The target is a DsrE family protein from Archaeoglobaceae.

Target sequence: MISIIIHSGEWDRIYHAFSIASTYSALDKKVKVFLTYWAIETIVRGKFDCGSEEKNEKIRKGMEEGKIKTLDEMIKLGKEFGNLEIIICSGSMEVLGIKEEELPDWVDRVGGLAEQLMEAEKVIFV

Starting minibinder sequence: SYQDLQDDIAVLLREFVRGMRAGDSATENRQLRKMADRIEQYQRENGVDSKALKRLVALLRTAVRKNSRRLKILAKAGLLHLLIYRVN

This is the structural model for those sequences.
């Protein structure tokens, strides 16, 4: 199993981490995305921030011009290959005061870091 | 349009994936050929000369010709990228 731990709150880093996850799923590799801290905050609270206005404009324009799909569309495609699971860090949710009912529908479960690392053969930190 | 290509490929890709799950090589190869044809049609109709799309078509056709599981898996990844990104 490949673990992709997403810590960054920058929207473009989150997007690309999910692109990597979806690619692993298409390559018939079991992949689990583990969302932590600022990634959770960005996703739940709808922040579109890539770290600079120049980056924000480039990414926004790319989405408007159809050069990249939405995060939800990409995740749906990755799950259709049958190898993608998305877990959210319970400790991070507690620290941020985020409840399960606030989570997007594509989050598969709430889990802990130790369980994630025990099963992982490879860990990618974003 | 590129969106029309993506929509058509998404439909064909779902059937391809179903064929792979079932171990149905005839369905797999038929869908790969249809997708390769559709990508070439897009390039012809829109005057597009994309090296990336040509490489993807070559991968699809080689996967069919060799009936290679490994190449079909790589083709899934290439087709995913066509659906997520605009491949030029």

All structures and binding effects described here are predicted by computation, and none has been measured in a laboratory.

What does I84→V do, at a binder position in helix 4 that rests against the target's M74 and shares a backbone hydrogen bond with its K69?

The mutant is a better predicted binder and becomes the reference, the design on which further replacements are made and judged. Valine keeps both contacts, and the binder's Y85 now meets target Y15. The smaller side chain may let this end of the helix settle more comfortably.

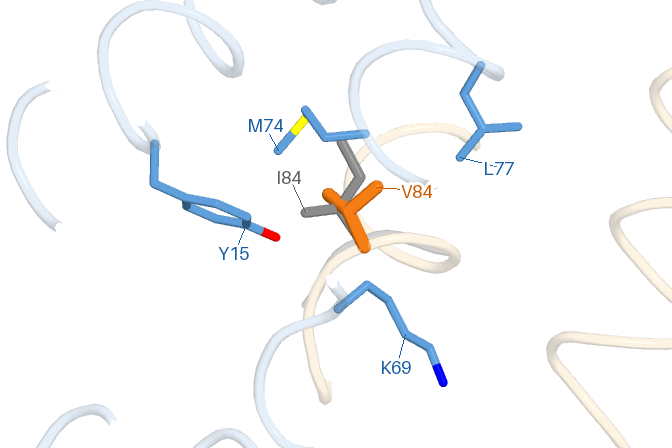
I84→V among target Y15, K69, M74 and L77, with the old side chain gray, the new one orange and target residues blue. Only one of the repeated predictions is pictured each time, with dashes for its possible hydrogen bonds; the text follows the consensus of the predictions, so the two can differ.

What about A10→H + K76→R, where A10 in helix 1 has no steady partner, while K76 in helix 4 touches target A26 and F81, hydrogen-bonds to the A26 backbone and forms a salt bridge with D28?

The pair brings a large predicted gain, and both replacements enter the reference. H10 reaches target L77 and hydrogen-bonds to E80. R76 gives up the salt bridge but adds a hydrogen bond to the backbone of target S25. This mutant alone cannot show which replacement matters more.

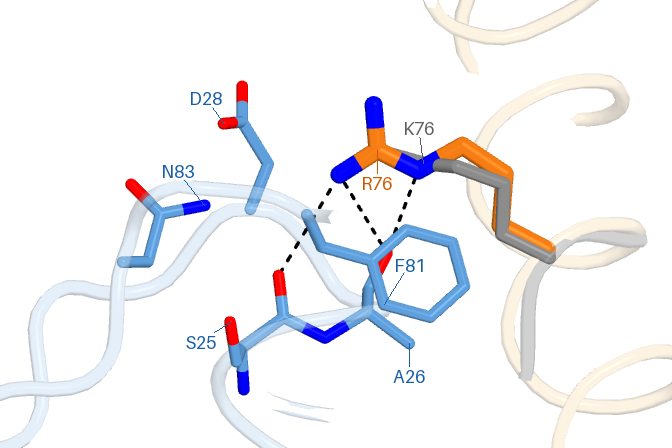
K76→R beside target S25, A26, D28, F81 and N83.

What happens when R76→K removes the arginine that bonds to the backbone of target S25 and A26?

Predicted binding is about unchanged, and the reference keeps R76. Lysine trades the S25 bond for the salt bridge with target D28. Since either basic residue serves, the preceding gain can be traced to H10.

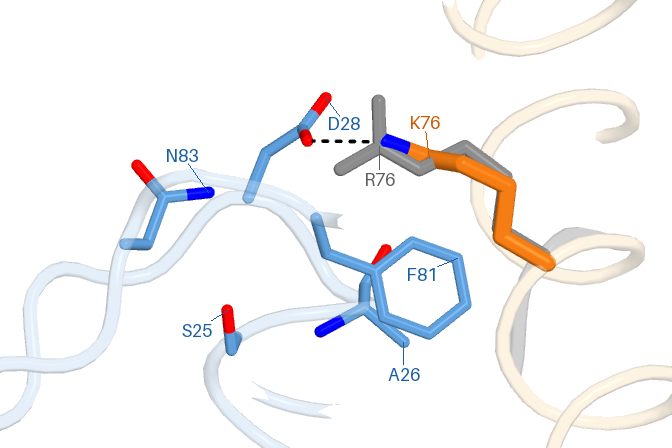
R76→K beside target S25, A26, D28, F81 and N83.

And if R76→E reverses the charge of this residue, which lies against target A26 and F81?

The mutant scores far below the reference. It cannot be placed reliably on the target, so its contacts are unknown. Glutamate's side chain cannot donate hydrogen bonds to backbone carbonyls, and it is probably repelled by target D28.

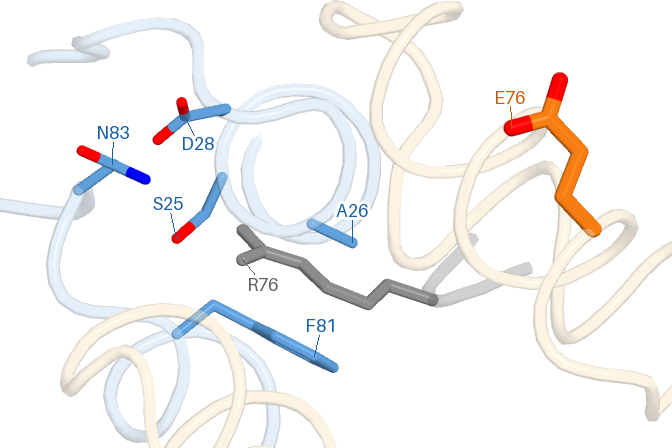
R76→E laid onto the earlier design's pose, near target S25, A26, D28 and F81.

How does H10→M fare, given that the histidine touches target L77 and hydrogen-bonds to E80?

It is a much poorer predicted binder. Methionine lies against both target residues, but the hydrogen bond is gone. As alanine also does much worse here, the position seems to need a polar partner for E80 beyond simply filling the space.

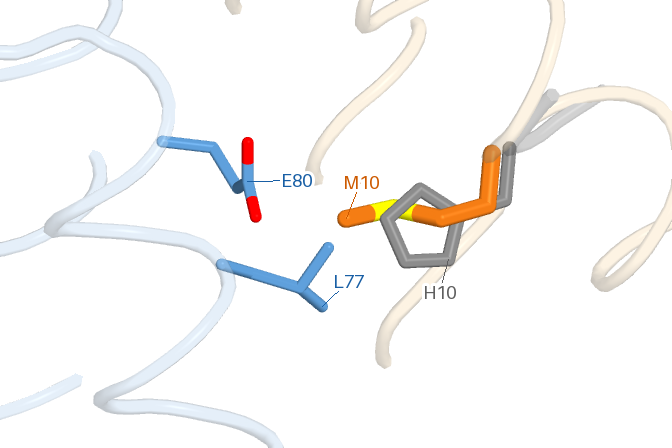
H10→M next to target L77 and E80.

What comes of R76→F + V84→H, replacing the arginine bonded to target S25 and A26 and the valine nestled against target M74?

The result is a large predicted loss, with no dependable model of the complex. Phenylalanine removes a charged hydrogen-bond donor, and histidine brings a polar ring into a hydrophobic spot. Either or both could be responsible.

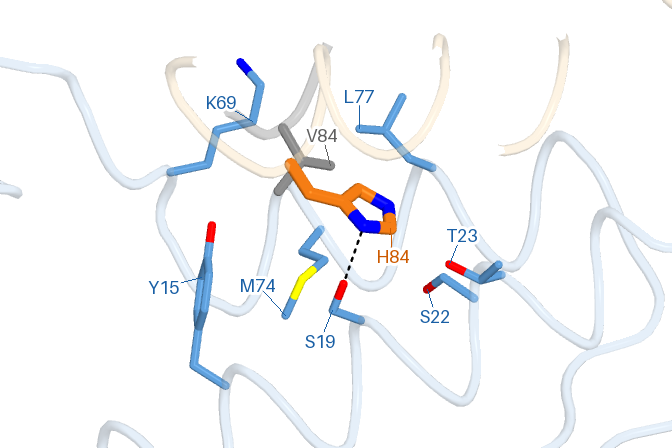
V84→H among target Y15, S19, S22, T23, K69, M74 and L77.

What is the effect of L74→E, where the binder's leucine in helix 4 only grazes target L27?

It scores above the reference and is carried forward. Glutamate makes just as little contact with L27, and the changes appear elsewhere. Binder H10 and R14 gain packing against target F81, and R14 against E80, while binder R76 and L80 leave F81 and R76 loses its bond to target S25. The binder may lean a little toward helix 1, but the local contacts do not explain the gain.

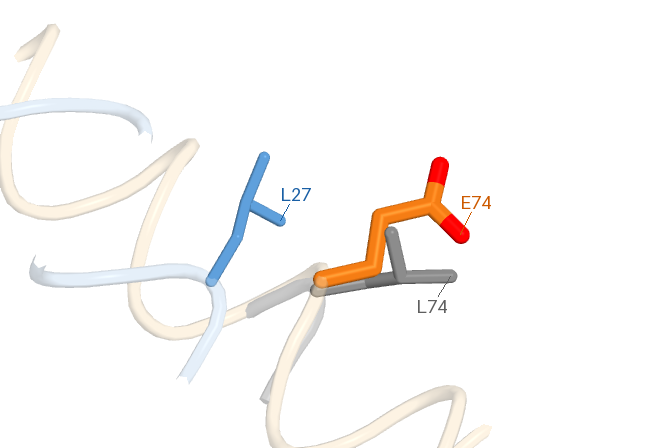
L74→E beside target L27.

Does shape matter in L13→I, which exchanges a helix 1 leucine on target F81 for its isomer?

The replacement is predicted to destabilize the complex. Isoleucine still touches F81, but binder H10 and R14 lose their packing on that ring as R76 and L80 regain theirs. Branching closer to the backbone may disturb how helix 1 fits around F81.

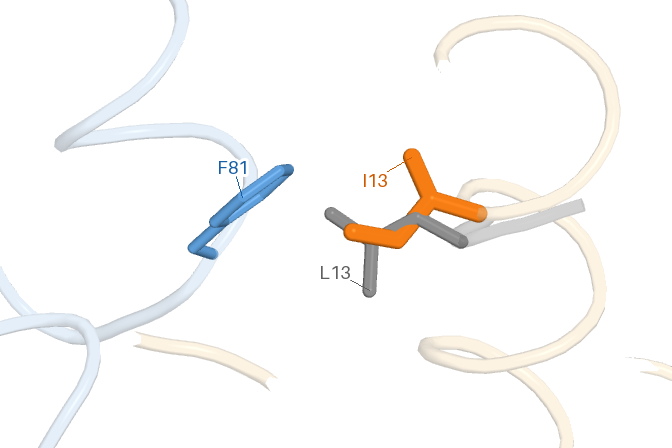
L13→I beside target F81.

What follows from A77→W, at a helix 4 alanine that faces target A26 and L27?

This mutant is a far poorer predicted binder. Tryptophan keeps those neighbors and also reaches target T23, yet binder R76 no longer packs against A26, nor R14 against target E80 and F81. The large ring probably props apart surfaces that alanine lets close.

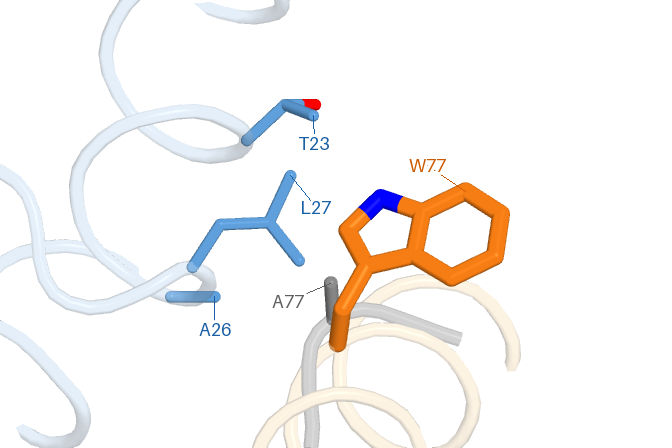
A77→W with target T23, A26 and L27.

How does V57→I + V84→I compare, with V57 in helix 3 making no lasting target contact and V84 lying on target M74?

It scores level with the reference, and neither replacement is kept. I57 stays off the interface, and I84 makes the same contacts as valine. The earlier advantage of valine does not show here, perhaps because it depends on the rest of the design or is offset by I57.

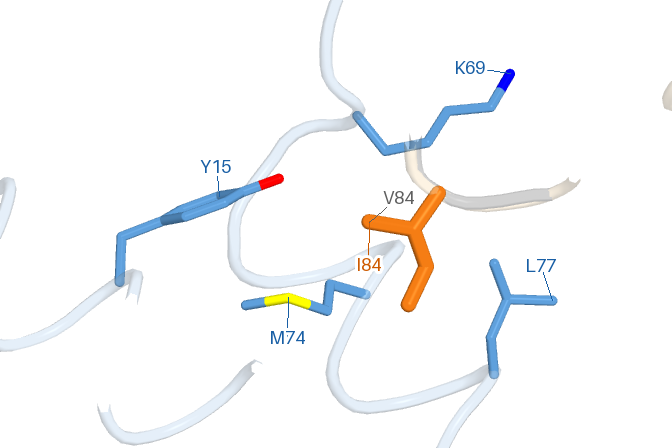
V84→I among target Y15, K69, M74 and L77.

What if E74→Y puts an aromatic ring where the glutamate hardly reaches target L27?

There is no clear predicted change, so E74 stays. Tyrosine does pack against L27, without evident benefit. That such different residues perform alike suggests the earlier gain at this position does not specifically require a negative charge.

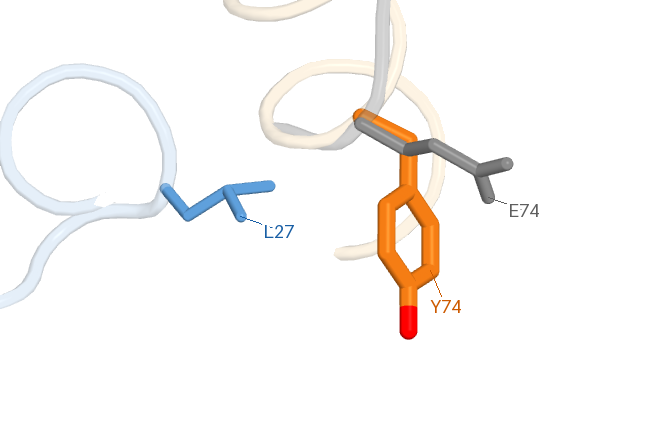
E74→Y beside target L27.

Where does T62→D + V84→I land, changing a helix 3 threonine with no steady target partner along with the valine on target M74?

It is about as good a predicted binder as the reference, which stands. D62 finds no partner either, and I84 preserves valine's contacts, though binder R76, A77 and L80 lose their packing against target A26. Isoleucine again looks tolerable at 84, at least alongside a second replacement.

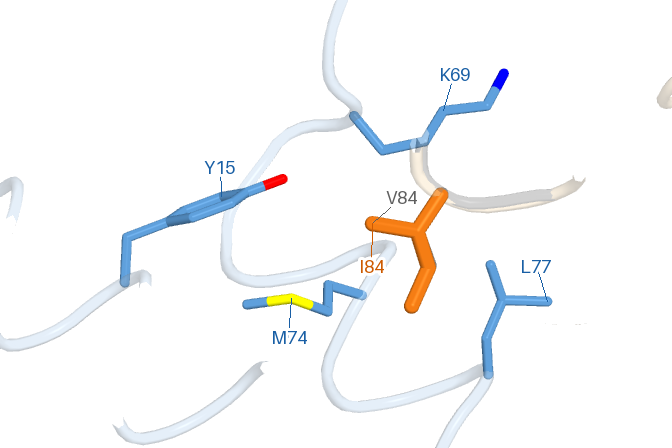
V84→I with target Y15, K69, M74 and L77 around it.

What does R76→L + L80→V do, when R76 now bonds to the backbone of target A26 and pairs with D28, and L80, a helical turn away, sits among target S22, A26 and L77?

It is predicted to destabilize the complex greatly. L76 touches only target F81, with no hydrogen bond or salt bridge. V80 contacts A26 and F81 but no longer S22 or L77. Lost polar bonds and a shorter reach may both contribute, and their shares cannot be separated.

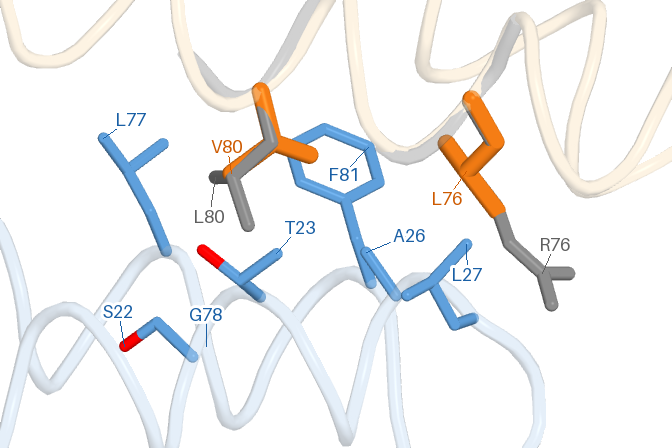
R76→L + L80→V near target S22, A26, L27, L77 and F81.

What about A77→I + R86→Y, at the alanine against target A26 and L27 and the loop arginine that runs along target K67, bonded backbone to backbone?

The mutant falls far below the reference in predicted binding. Both new residues keep the old contacts, and binder H81 gains a hydrogen bond to target T23. However, binder I73 slips off target D28, and R76 and L80 lose packing on A26. Crowding at 77 would agree with the tryptophan result, although Y86 may share the blame.

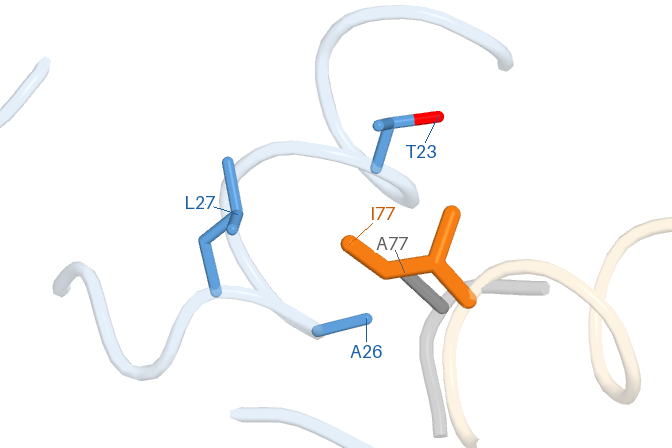
A77→I with target T23, A26 and L27.

How does the complex respond to I73→V + V84→S, where I73 in helix 4 covers target L27 and D28, and V84 meets target M74?

It suffers a large predicted loss. V73 keeps both partners, whereas S84 holds the backbone bond to target K69 but loses M74, and helix 4 packing on target A26 also goes. A small polar residue at a hydrophobic site is a plausible cause, though the serine is not tested alone.

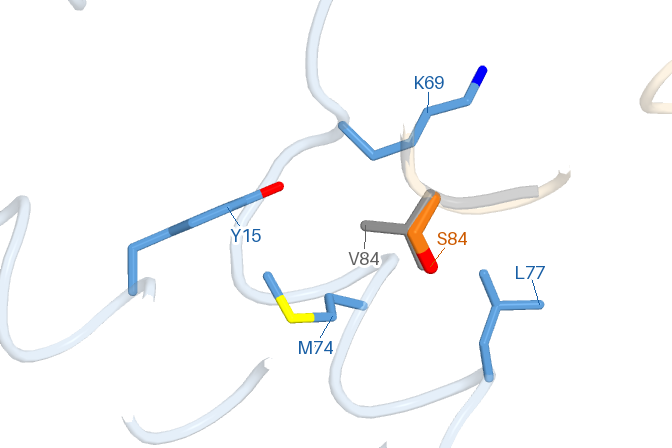
V84→S among target Y15, K69, M74 and L77.

And V84→L, which lengthens that same side chain on target M74?

Leucine makes a poorer predicted binder, even though it retains valine's contacts and adds target L77. The contacts alone do not account for this. The site may prefer the branching near the backbone that valine and isoleucine share.

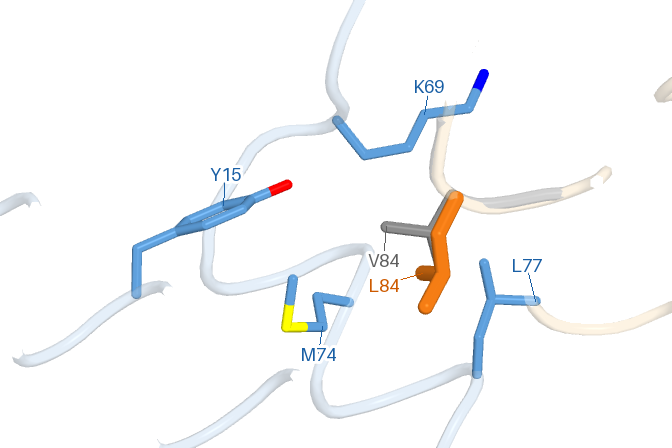
V84→L among target Y15, K69, M74 and L77.

What changes with Q6→I, at a helix 1 glutamine that hydrogen-bonds to target K69?

The mutant scores below the reference. Isoleucine merely brushes K69, binder Q3 loses its own bond to that lysine, and binder A77 and L80 come away from target A26. The lysine's charged tip probably needs a hydrogen-bond acceptor, which a hydrocarbon side chain cannot supply.

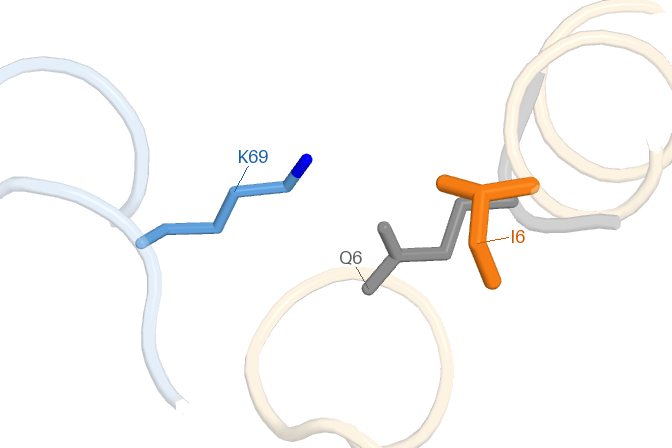
Q6→I beside target K69.

How does L13→Y perform, with an aromatic ring in place of the leucine on target F81?

It gives a predicted loss. Tyrosine still contacts F81, but packing disappears between binder R14 and target E80, and between binder A77 and target A26. Together with the isoleucine result, this suggests that leucine's shape lets it touch F81 without displacing its neighbors.

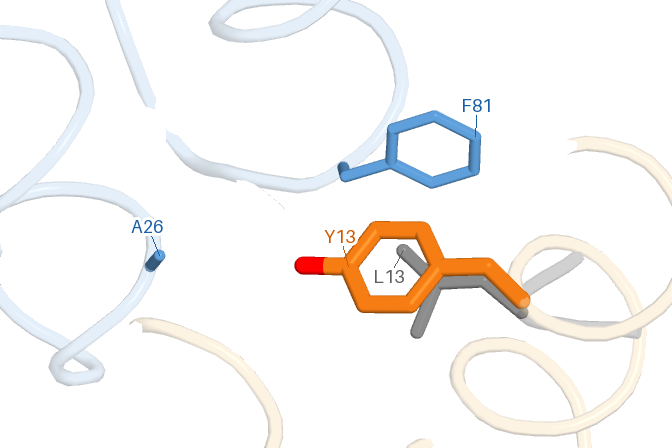
L13→Y near target A26 and F81.

What results when L80→Q makes a polar residue of the leucine lying among target S22, A26 and L77?

The replacement is predicted to destabilize the complex. Glutamine keeps L77 and hydrogen-bonds to the S22 backbone, but neither it nor binder R76 packs against A26. The new bond apparently does not repay the lost hydrophobic contact and the cost of taking an amide out of water.

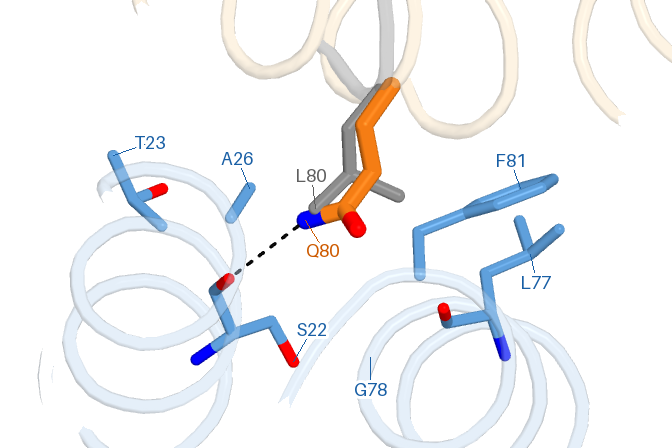
L80→Q among target S22, T23, A26, L77, G78 and F81.

Which design ranks highest overall?

It is the reference carrying A10→H + L74→E + K76→R + I84→V, a far better predicted binder than the starting design, with a confidently modelled interface.

Its sequence: SYQDLQDDIHVLLREFVRGMRAGDSATENRQLRKMADRIEQYQRENGVDSKALKRLVALLRTAVRKNSRRLKIEARAGLLHLLVYRVN

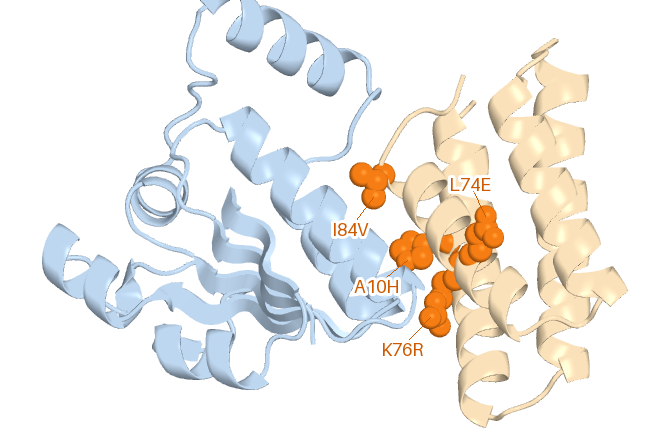
The whole final complex, with the target pale blue, the binder pale orange and the side chains that differ from the start as orange spheres.

What, then, does this target want from a binder?

The predictions favor closely fitted hydrophobic residues edged by polar partners, presented mainly by helices 1 and 4. On helix 1, the clearest preference is histidine at 10, which both covers target L77 and hydrogen-bonds to E80. Leucine at 13 suits target F81 better than isoleucine or tyrosine does, and glutamine at 6 supplies a partner for target K69. Binder Q3, R14, V17 and R21 complete this face in the model, though none is varied.

On helix 4, the predictions favor a small alanine at 77 against target A26 and L27, leucine at 80, and valine at 84 on target M74, with isoleucine tolerated there in some settings. Position 76 does best with arginine or lysine, able to bond to the A26 backbone near the target's acidic D28. At the rim, position 74 takes glutamate or tyrosine about equally well. Binder V84 and R86 also hold the target's K67 to K69 loop through backbone hydrogen bonds.

The changes to avoid are a negative charge at 76, bulk at 77, nonpolar residues at 6 and 10, a polar residue at 80, and leucine or probably a polar residue at 84. An added contact is no guarantee of a predicted gain, especially when it costs packing elsewhere.